# Substitutions in a minibinder directed at a VRR-NUC domain

The target is a VRR-NUC domain from Eubacteriales.

Target sequence: MAKTPEGKFQEQVIKYLKSLNNCWYVKIWGGGFMKSGIPDILCCIGGKFIAVELKAEGGKPSALQEYNIEKINKCGGLGYILYPNQFEQFKKEIESYDS

Starting binder sequence: MNEFNRAFANLFGEIVAMVKEQAKDPSVSKKAVRQRAQVLKLFLKYPKDLHADQKYLKAAGFTKADGEEMIALAEDFEAQLDAIIRKYLQ

Predicted complex (target, then binder):
């Protein structure tokens, strides 16, 4: 039940991911993961590891979330801290992996 | 097992079980499932590296034993994914 601005944005992003041809995703749900900074969504899009941390407008990523995204990028994935005003660019970037 | 590690084990156990069922399903592309398993293995390197970091453990309020437990969980899930690949996705 996503009544917050961040939750509404998550619904939009999930709807988009479901529309892709070669996207498999899992939602990492659970309040306990906040301490680890584990991203909200893990994706396999055309075989590419893509991880997404969602933020509502005005939200601030923790240092741990930023560190985690950096580590994901270094492992050969694509890590995103994604705000609503970046959503269109995000779609453009990941569509190339969807084939 | 602390609450965080238990939540991780439960969630990732469900994800790995899902991938195993996909691997056994002849209607699902083996290439696609292999890619998903490989993505999950890449992801699992991250919590291992993080929970080996003493600065992170202290900041998060985790003991050294908590970190070692998380690393062992991640290694077990990696082994399960490798076994799925070997058995079903060759």
């Amino acid at each position: 039940m996503a009544k917050t601005p961040e939750g509404k944005f998550q619904e939009q992003v999930i709807k988009y991911l479901k529309s892709l041809n070669n996207c498999w995703y899992v939602k990492i749900w659970g309040g306990g993961f906040m301490k680890s900074g584990i991203p909200d969504i893990l994706c396999c899009i055309g075989g590419k590891f893509i991880a997404v941390e969602l933020k509502a407008e005005g939200g601030k990523p923790s240092a741990l979330q930023e560190y985690n995204i950096e580590k994901i990028n270094k492992c050969g994935g694509l890590g995103y801290i994604l705000y609503p005003n970046q959503f269109e660019q995000f779609k453009k970037e990941i569509e190339s992996y969807d084939s | 097992m602390n609450e965080f590690n238990r939540a991780f084990a439960n969630l990732f156990g469900e994800i790995v079980a899902m991938v195993k069922e996909q691997a056994k399903d002849p209607s699902v592309s083996k290439k696609a499932v292999r890619q998903r398993a490989q993505v999950l293995k890449l992801f699992l390197k991250y919590p291992k590296d993080l929970h080996a970091d003493q600065k992170y453990l202290k900041a998060a309020g985790f003991t050294k034993a908590d970190g070692e437990e998380m690393i062992a969980l991640a290694e077990d899930f990696e082994a399960q994914l490798d076994a799925i690949i070997r058995k079903y996705l060759q």

All structures and effects described here come from computation, and none was measured in an experiment.

1. Changing binder Ala32 to Arg and Phe43 to Tyr, both in helix 2, gives a much higher predicted affinity. Alanine makes no lasting contact, whereas the long, polar arginine reaches a target loop and hydrogen-bonds to Asn22 and the backbone of Asn21. Tyr43 keeps phenylalanine's contacts with target Leu42 and Phe49 but loses Ile38. The new hydrogen bonds are the likelier source of the gain, and this variant becomes the parent sequence.

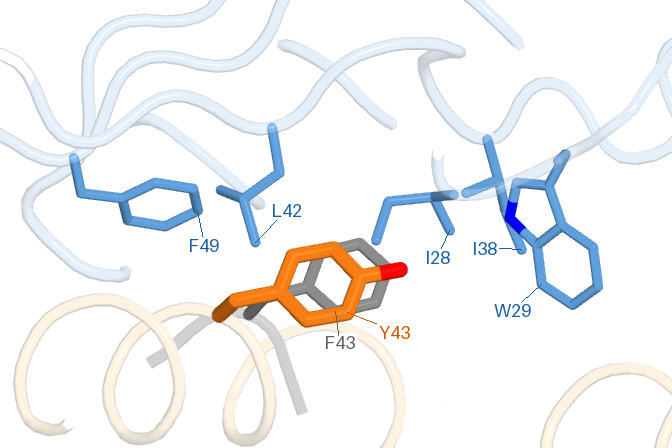
Phe43 to Tyr near target Ile38, Leu42 and Phe49, with the old side chain gray, the new one orange and target residues blue. Dashes in these pictures mark polar contacts in a single prediction; the text counts only contacts that most of the models share.

2. The variant with Asn2 to Ser, Leu11 to Arg and Leu73 to Ile is expected to be a stronger binder. Of these positions, only 11, in helix 1, meets the target. Arginine's hydrocarbon stem preserves leucine's contact with target Ile28, and the residue adds a hydrogen bond to the backbone of target Lys27, which may explain the improvement. All three substitutions are kept.

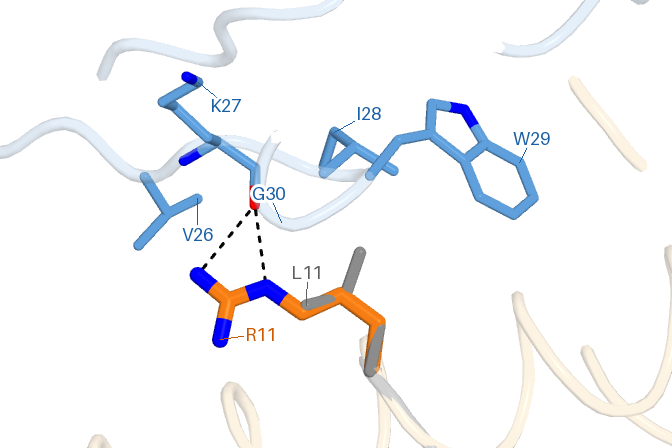
Leu11 to Arg beside target Val26, Lys27 and Ile28.

3. Arg11 to His with Leu42 to Ile is predicted to be very damaging. No reliable complex is obtained, so the explanation must come from the parent sequence. Histidine may be too short to replace arginine's bond to the target Lys27 backbone, and isoleucine's branched shape may fit less well against target Phe49. Both are discarded.

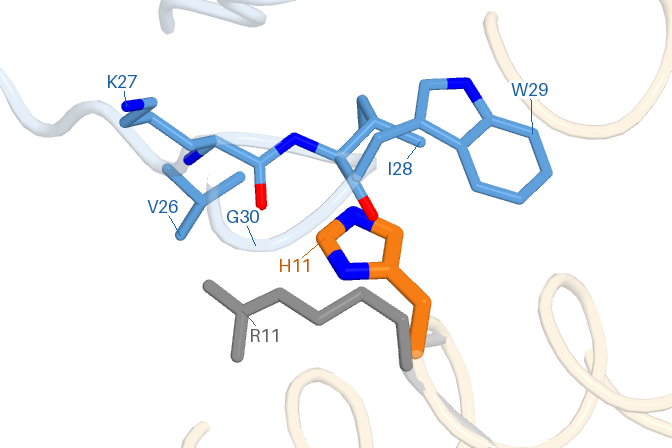
Arg11 to His, overlaid on the parent pose, near target Lys27 and Ile28.

4. Predicted affinity is far lower with Phe8 to Trp and Tyr56 to Phe, and the binder's placement becomes uncertain. In the parent sequence, Phe8 lies against target Ile28 and Trp29, where a larger ring may not fit. Tyr56, in helix 3, touches target Leu64 and Tyr67 and hydrogen-bonds to the backbone of target Ser36; phenylalanine lacks a hydroxyl to offer. Neither change is retained.

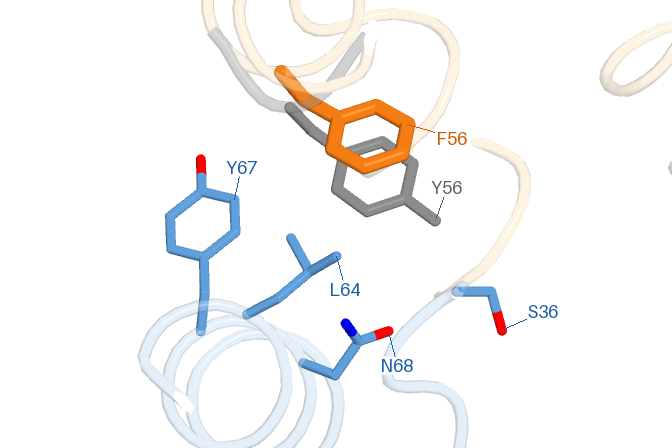
Tyr56 to Phe, overlaid on the parent pose, near target Ser36, Leu64 and Tyr67.

5. A variant combining Leu40 to Lys and Tyr56 to Trp is far inferior by the score and is dropped. It yields no dependable structure. Lysine puts a charge where helix 2 meets the ring of target Trp24, while tryptophan is bulkier than tyrosine and cannot place a donor in the same spot. Either could be responsible.

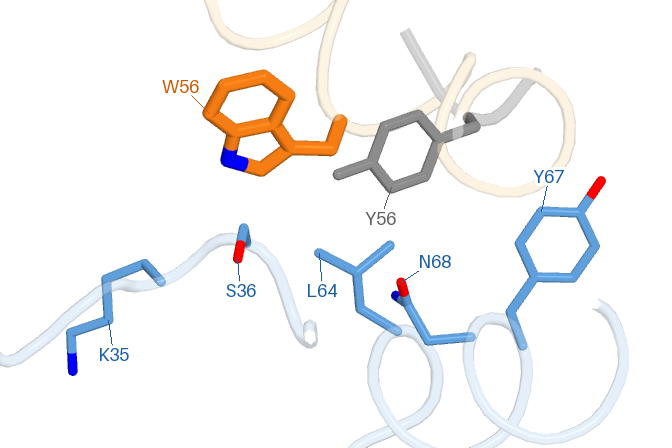
Tyr56 to Trp, overlaid on the parent pose, near target Ser36, Leu64 and Tyr67.

6. Gln54 to Pro with Thr63 to Ser is predicted to be severely harmful and is set aside. Neither original residue holds a steady contact with the target, so contacts do not explain why no convincing complex forms. Proline lacks a backbone NH and might distort helix 3, which carries binder Tyr56.

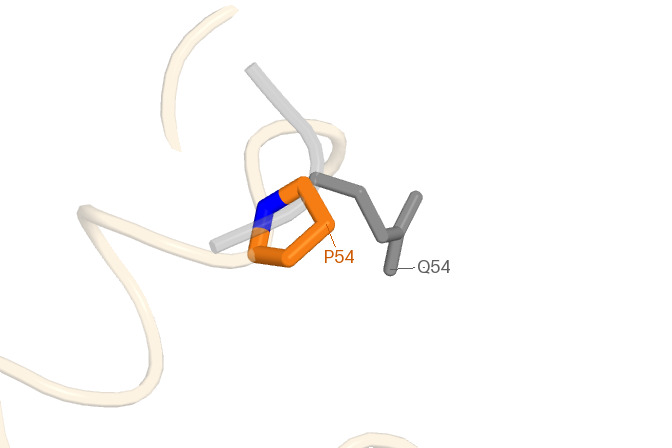
Gln54 to Pro, with no target residue close enough to be drawn.

7. With Ile15 to Leu and Leu40 to Asn, the design is expected to be a much weaker binder. Its docking is unresolved, and the parent sequence stands. Both original residues contact target Trp24, and Ile15 also meets target Val26. Leucine changes the shape presented to this nonpolar strand surface, and asparagine brings a polar amide that probably suits it poorly.

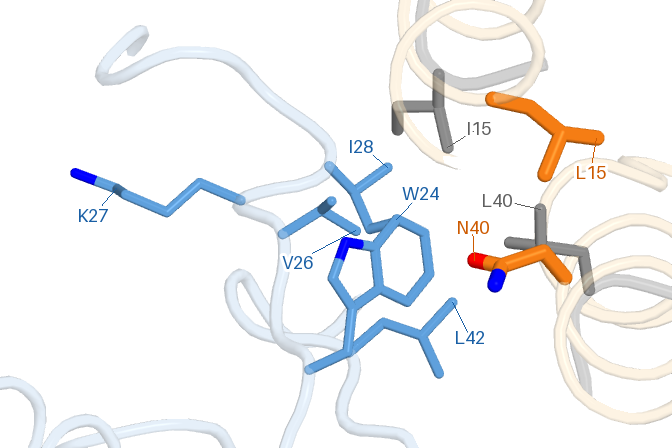
Ile15 to Leu and Leu40 to Asn, overlaid on the parent pose, near target Trp24 and Val26.

8. His51 to Phe together with Ala59 to Glu is predicted to be advantageous. Histidine has no persistent partner, but the more hydrophobic phenylalanine settles against target Ile38, as binder Leu50 now does too. In helix 3, glutamate's longer chain turns a marginal contact with target Leu64 into a steady one. Added nonpolar contact plausibly accounts for the gain, and both enter the parent sequence.

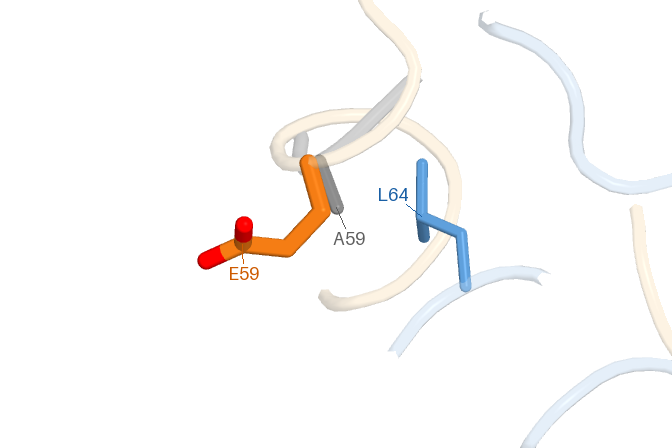
Ala59 to Glu beside target Leu64.

9. Leu40 to Thr and Tyr46 to His lower the predicted affinity sharply, leaving no trustworthy complex. Tyr46, in helix 2, normally nestles among target Ile38, Asn68, Lys71, Ile72 and Cys75 and hydrogen-bonds to Asn68. The smaller histidine probably cannot fill that space, and threonine offers target Trp24 less surface than leucine does. The pair is rejected.

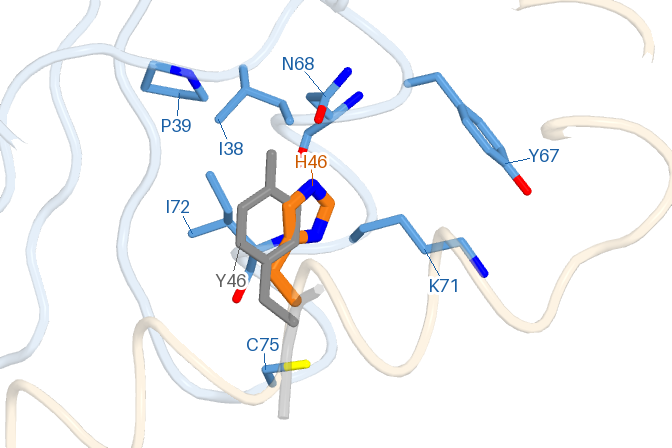
Tyr46 to His, overlaid on the parent pose, near target Asn68, Lys71, Ile72 and Cys75.

10. The variant carrying Phe12 to Tyr and Gln35 to Arg is greatly inferior by the score and is not kept. No clear binding arrangement emerges. Gln35 hydrogen-bonds to target Asn22 and rests on target Gly47, a fit that the longer, charged arginine may spoil. Phe12 only grazes target Ile28, so an added hydroxyl might instead disturb the binder's own core.

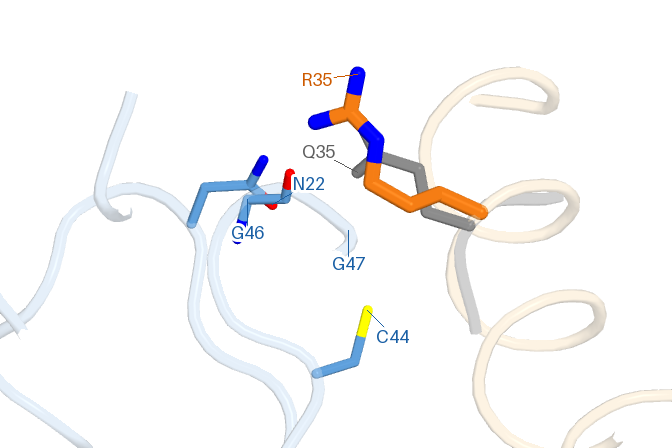
Gln35 to Arg, overlaid on the parent pose, near target Asn22 and Gly47.

11. Arg11 to Ala with Tyr43 to Arg is predicted to be highly damaging, and the complex cannot be modelled with confidence. Alanine has no side-chain donor for the target Lys27 backbone. Arginine at 43 replaces an aromatic ring with a charge against target Ile28, Leu42 and Phe49, a nonpolar patch unlikely to welcome it. The parent sequence is unchanged.

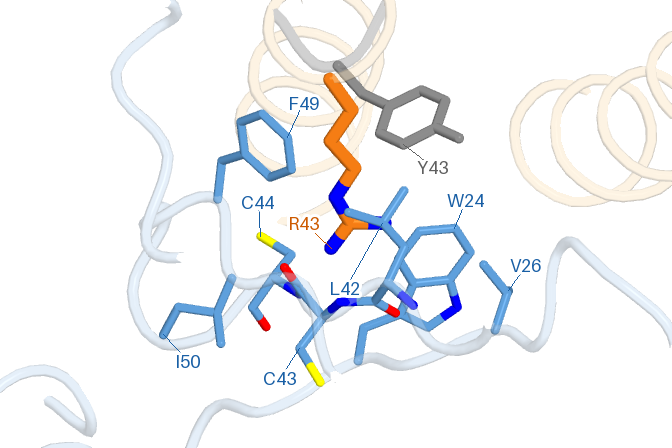
Tyr43 to Arg, overlaid on the parent pose, near target Leu42 and Phe49.

12. Val28 to Glu and Ile73 to Leu are predicted to be harmless, with essentially no change. Neither binder position, one in a loop and one in helix 4, engages the target before or after. Restoring Leu73 without apparent cost suggests that isoleucine contributed little to variant 2. With nothing gained, the changes are not adopted.

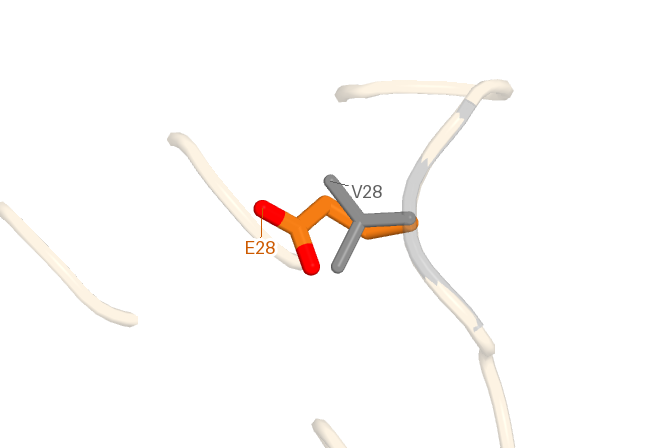
Val28 to Glu, with no target residue close enough to be drawn.

13. Changing Arg32 to Asn and Tyr43 to Phe is expected to give a far weaker binder. The short asparagine loses the hydrogen bonds to target Asn21 and Asn22 and merely brushes Asn22. Phe43 retains the tyrosine's contacts with target Ile28, Leu42 and Phe49, so suspicion falls mainly on position 32. Binder Tyr46 also loses touch with target Cys75. The variant is discarded.

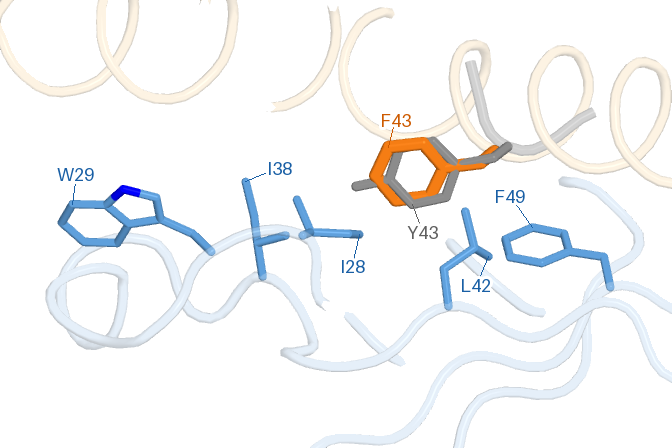
Tyr43 to Phe near target Ile28, Leu42 and Phe49.

14. Phe4 to Met, again with Tyr43 to Phe, is predicted to be harmful and is not retained. The Phe4 ring in helix 1 contacts target Trp29, Phe33, Ser36 and Ile38, but flexible methionine holds none of them. Phe43 again keeps its partners. The decline is smaller than in variant 13, consistent with an important role for Arg32, although the effect of Phe43 alone remains unknown.

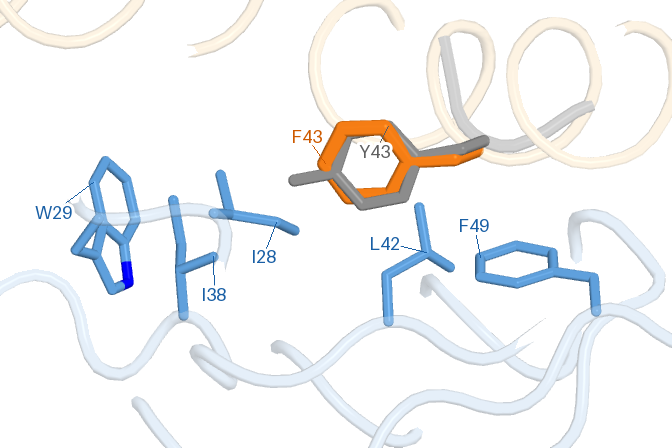
Tyr43 to Phe beside target Ile28, Ile38, Leu42 and Phe49.

15. Arg36 to Gln with Glu59 to Ala is predicted to be tolerated, scoring about the same as the parent sequence, which is kept. Glutamine still meets target Trp24 but no longer reaches target Cys44, and alanine only skims target Leu64. These lost contacts appear dispensable, which hints that Phe51 mattered more than Glu59 in variant 8.

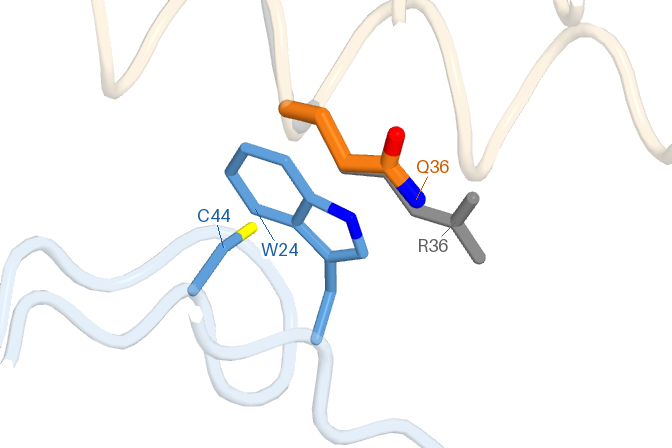
Arg36 to Gln beside target Trp24 and Cys44.

16. Predicted affinity is much lower for Tyr46 to Gln with Asp53 to Gly, and no credible complex results. Like histidine, glutamine can form hydrogen bonds but probably cannot replace tyrosine's broad ring against the target helix. Glycine removes the loop aspartate that hydrogen-bonds to target Tyr67 and forms a salt bridge with target Lys71. Both are abandoned.

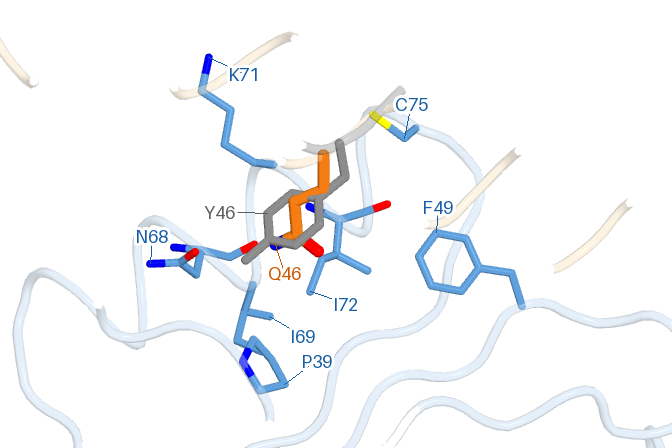
Tyr46 to Gln, overlaid on the parent pose, near target Asn68, Lys71, Ile72 and Cys75.

17. Pro47 to Ile with Glu75 to Arg is predicted to be helpful. Neither original residue engages the target; Ile47 makes only a glancing contact with target Ile38, and Arg75 makes none. Removing proline may let helix 2 settle differently. Binder Tyr46, Ala60 and Phe62 gain contacts with target Phe49, Leu64 and Ser36, respectively, although Phe4 and Ile15 lose some. Both substitutions are kept.

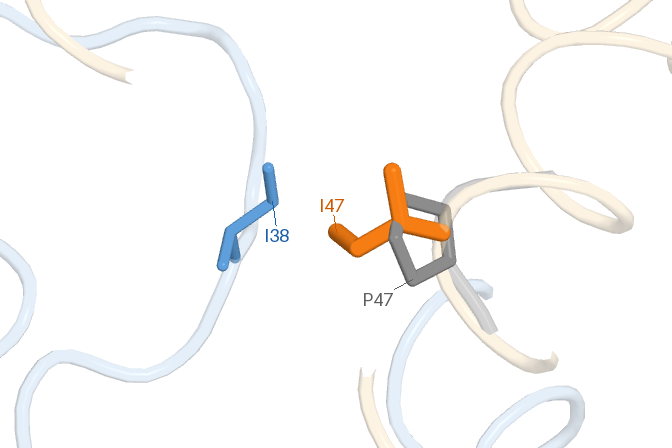
Pro47 to Ile beside target Ile38.

Variant 17 is the best design overall and is far superior to the starting binder by the score, with a confidently modelled interface. It combines the substitutions of variants 1, 2, 8 and 17.

Final binder sequence: MSEFNRAFANRFGEIVAMVKEQAKDPSVSKKRVRQRAQVLKLYLKYIKDLFADQKYLKEAGFTKADGEEMIAIARDFEAQLDAIIRKYLQ

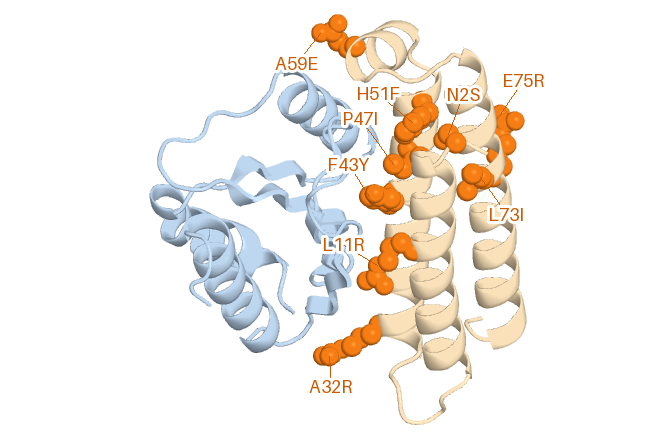
The final complex, with the target pale blue, the binder pale orange and side chains that differ from the start as orange spheres.

The predictions favor a binder that covers this target's nonpolar surface and hydrogen-bonds around its edges. Because substitutions were made in groups, individual preferences are inferences. Binder Ile15 and Leu40 supply aliphatic side chains to target Trp24, and Leu42 does so to target Phe49. Aromatic rings suit binder positions 4 and 8 near target Trp29, position 43 against target Leu42 and Phe49, and position 51 against target Ile38. Tyrosine is favored at 46 and 56, where it combines ring contact with hydrogen bonds to target Asn68 and Ser36.

The favored polar contacts come from long arginines at binder positions 11 and 32, which reach the target backbone at Lys27 and Asn21, from Gln35 facing target Asn22, and from Asp53 facing target Tyr67 and Lys71. Binder positions 28, 36, 59 and 73 appear more permissive. The predictions argue against shortening those arginines, replacing Tyr46 or Tyr56, putting polar residues at 40 or a charge at 43, and placing proline in the helices that meet the target.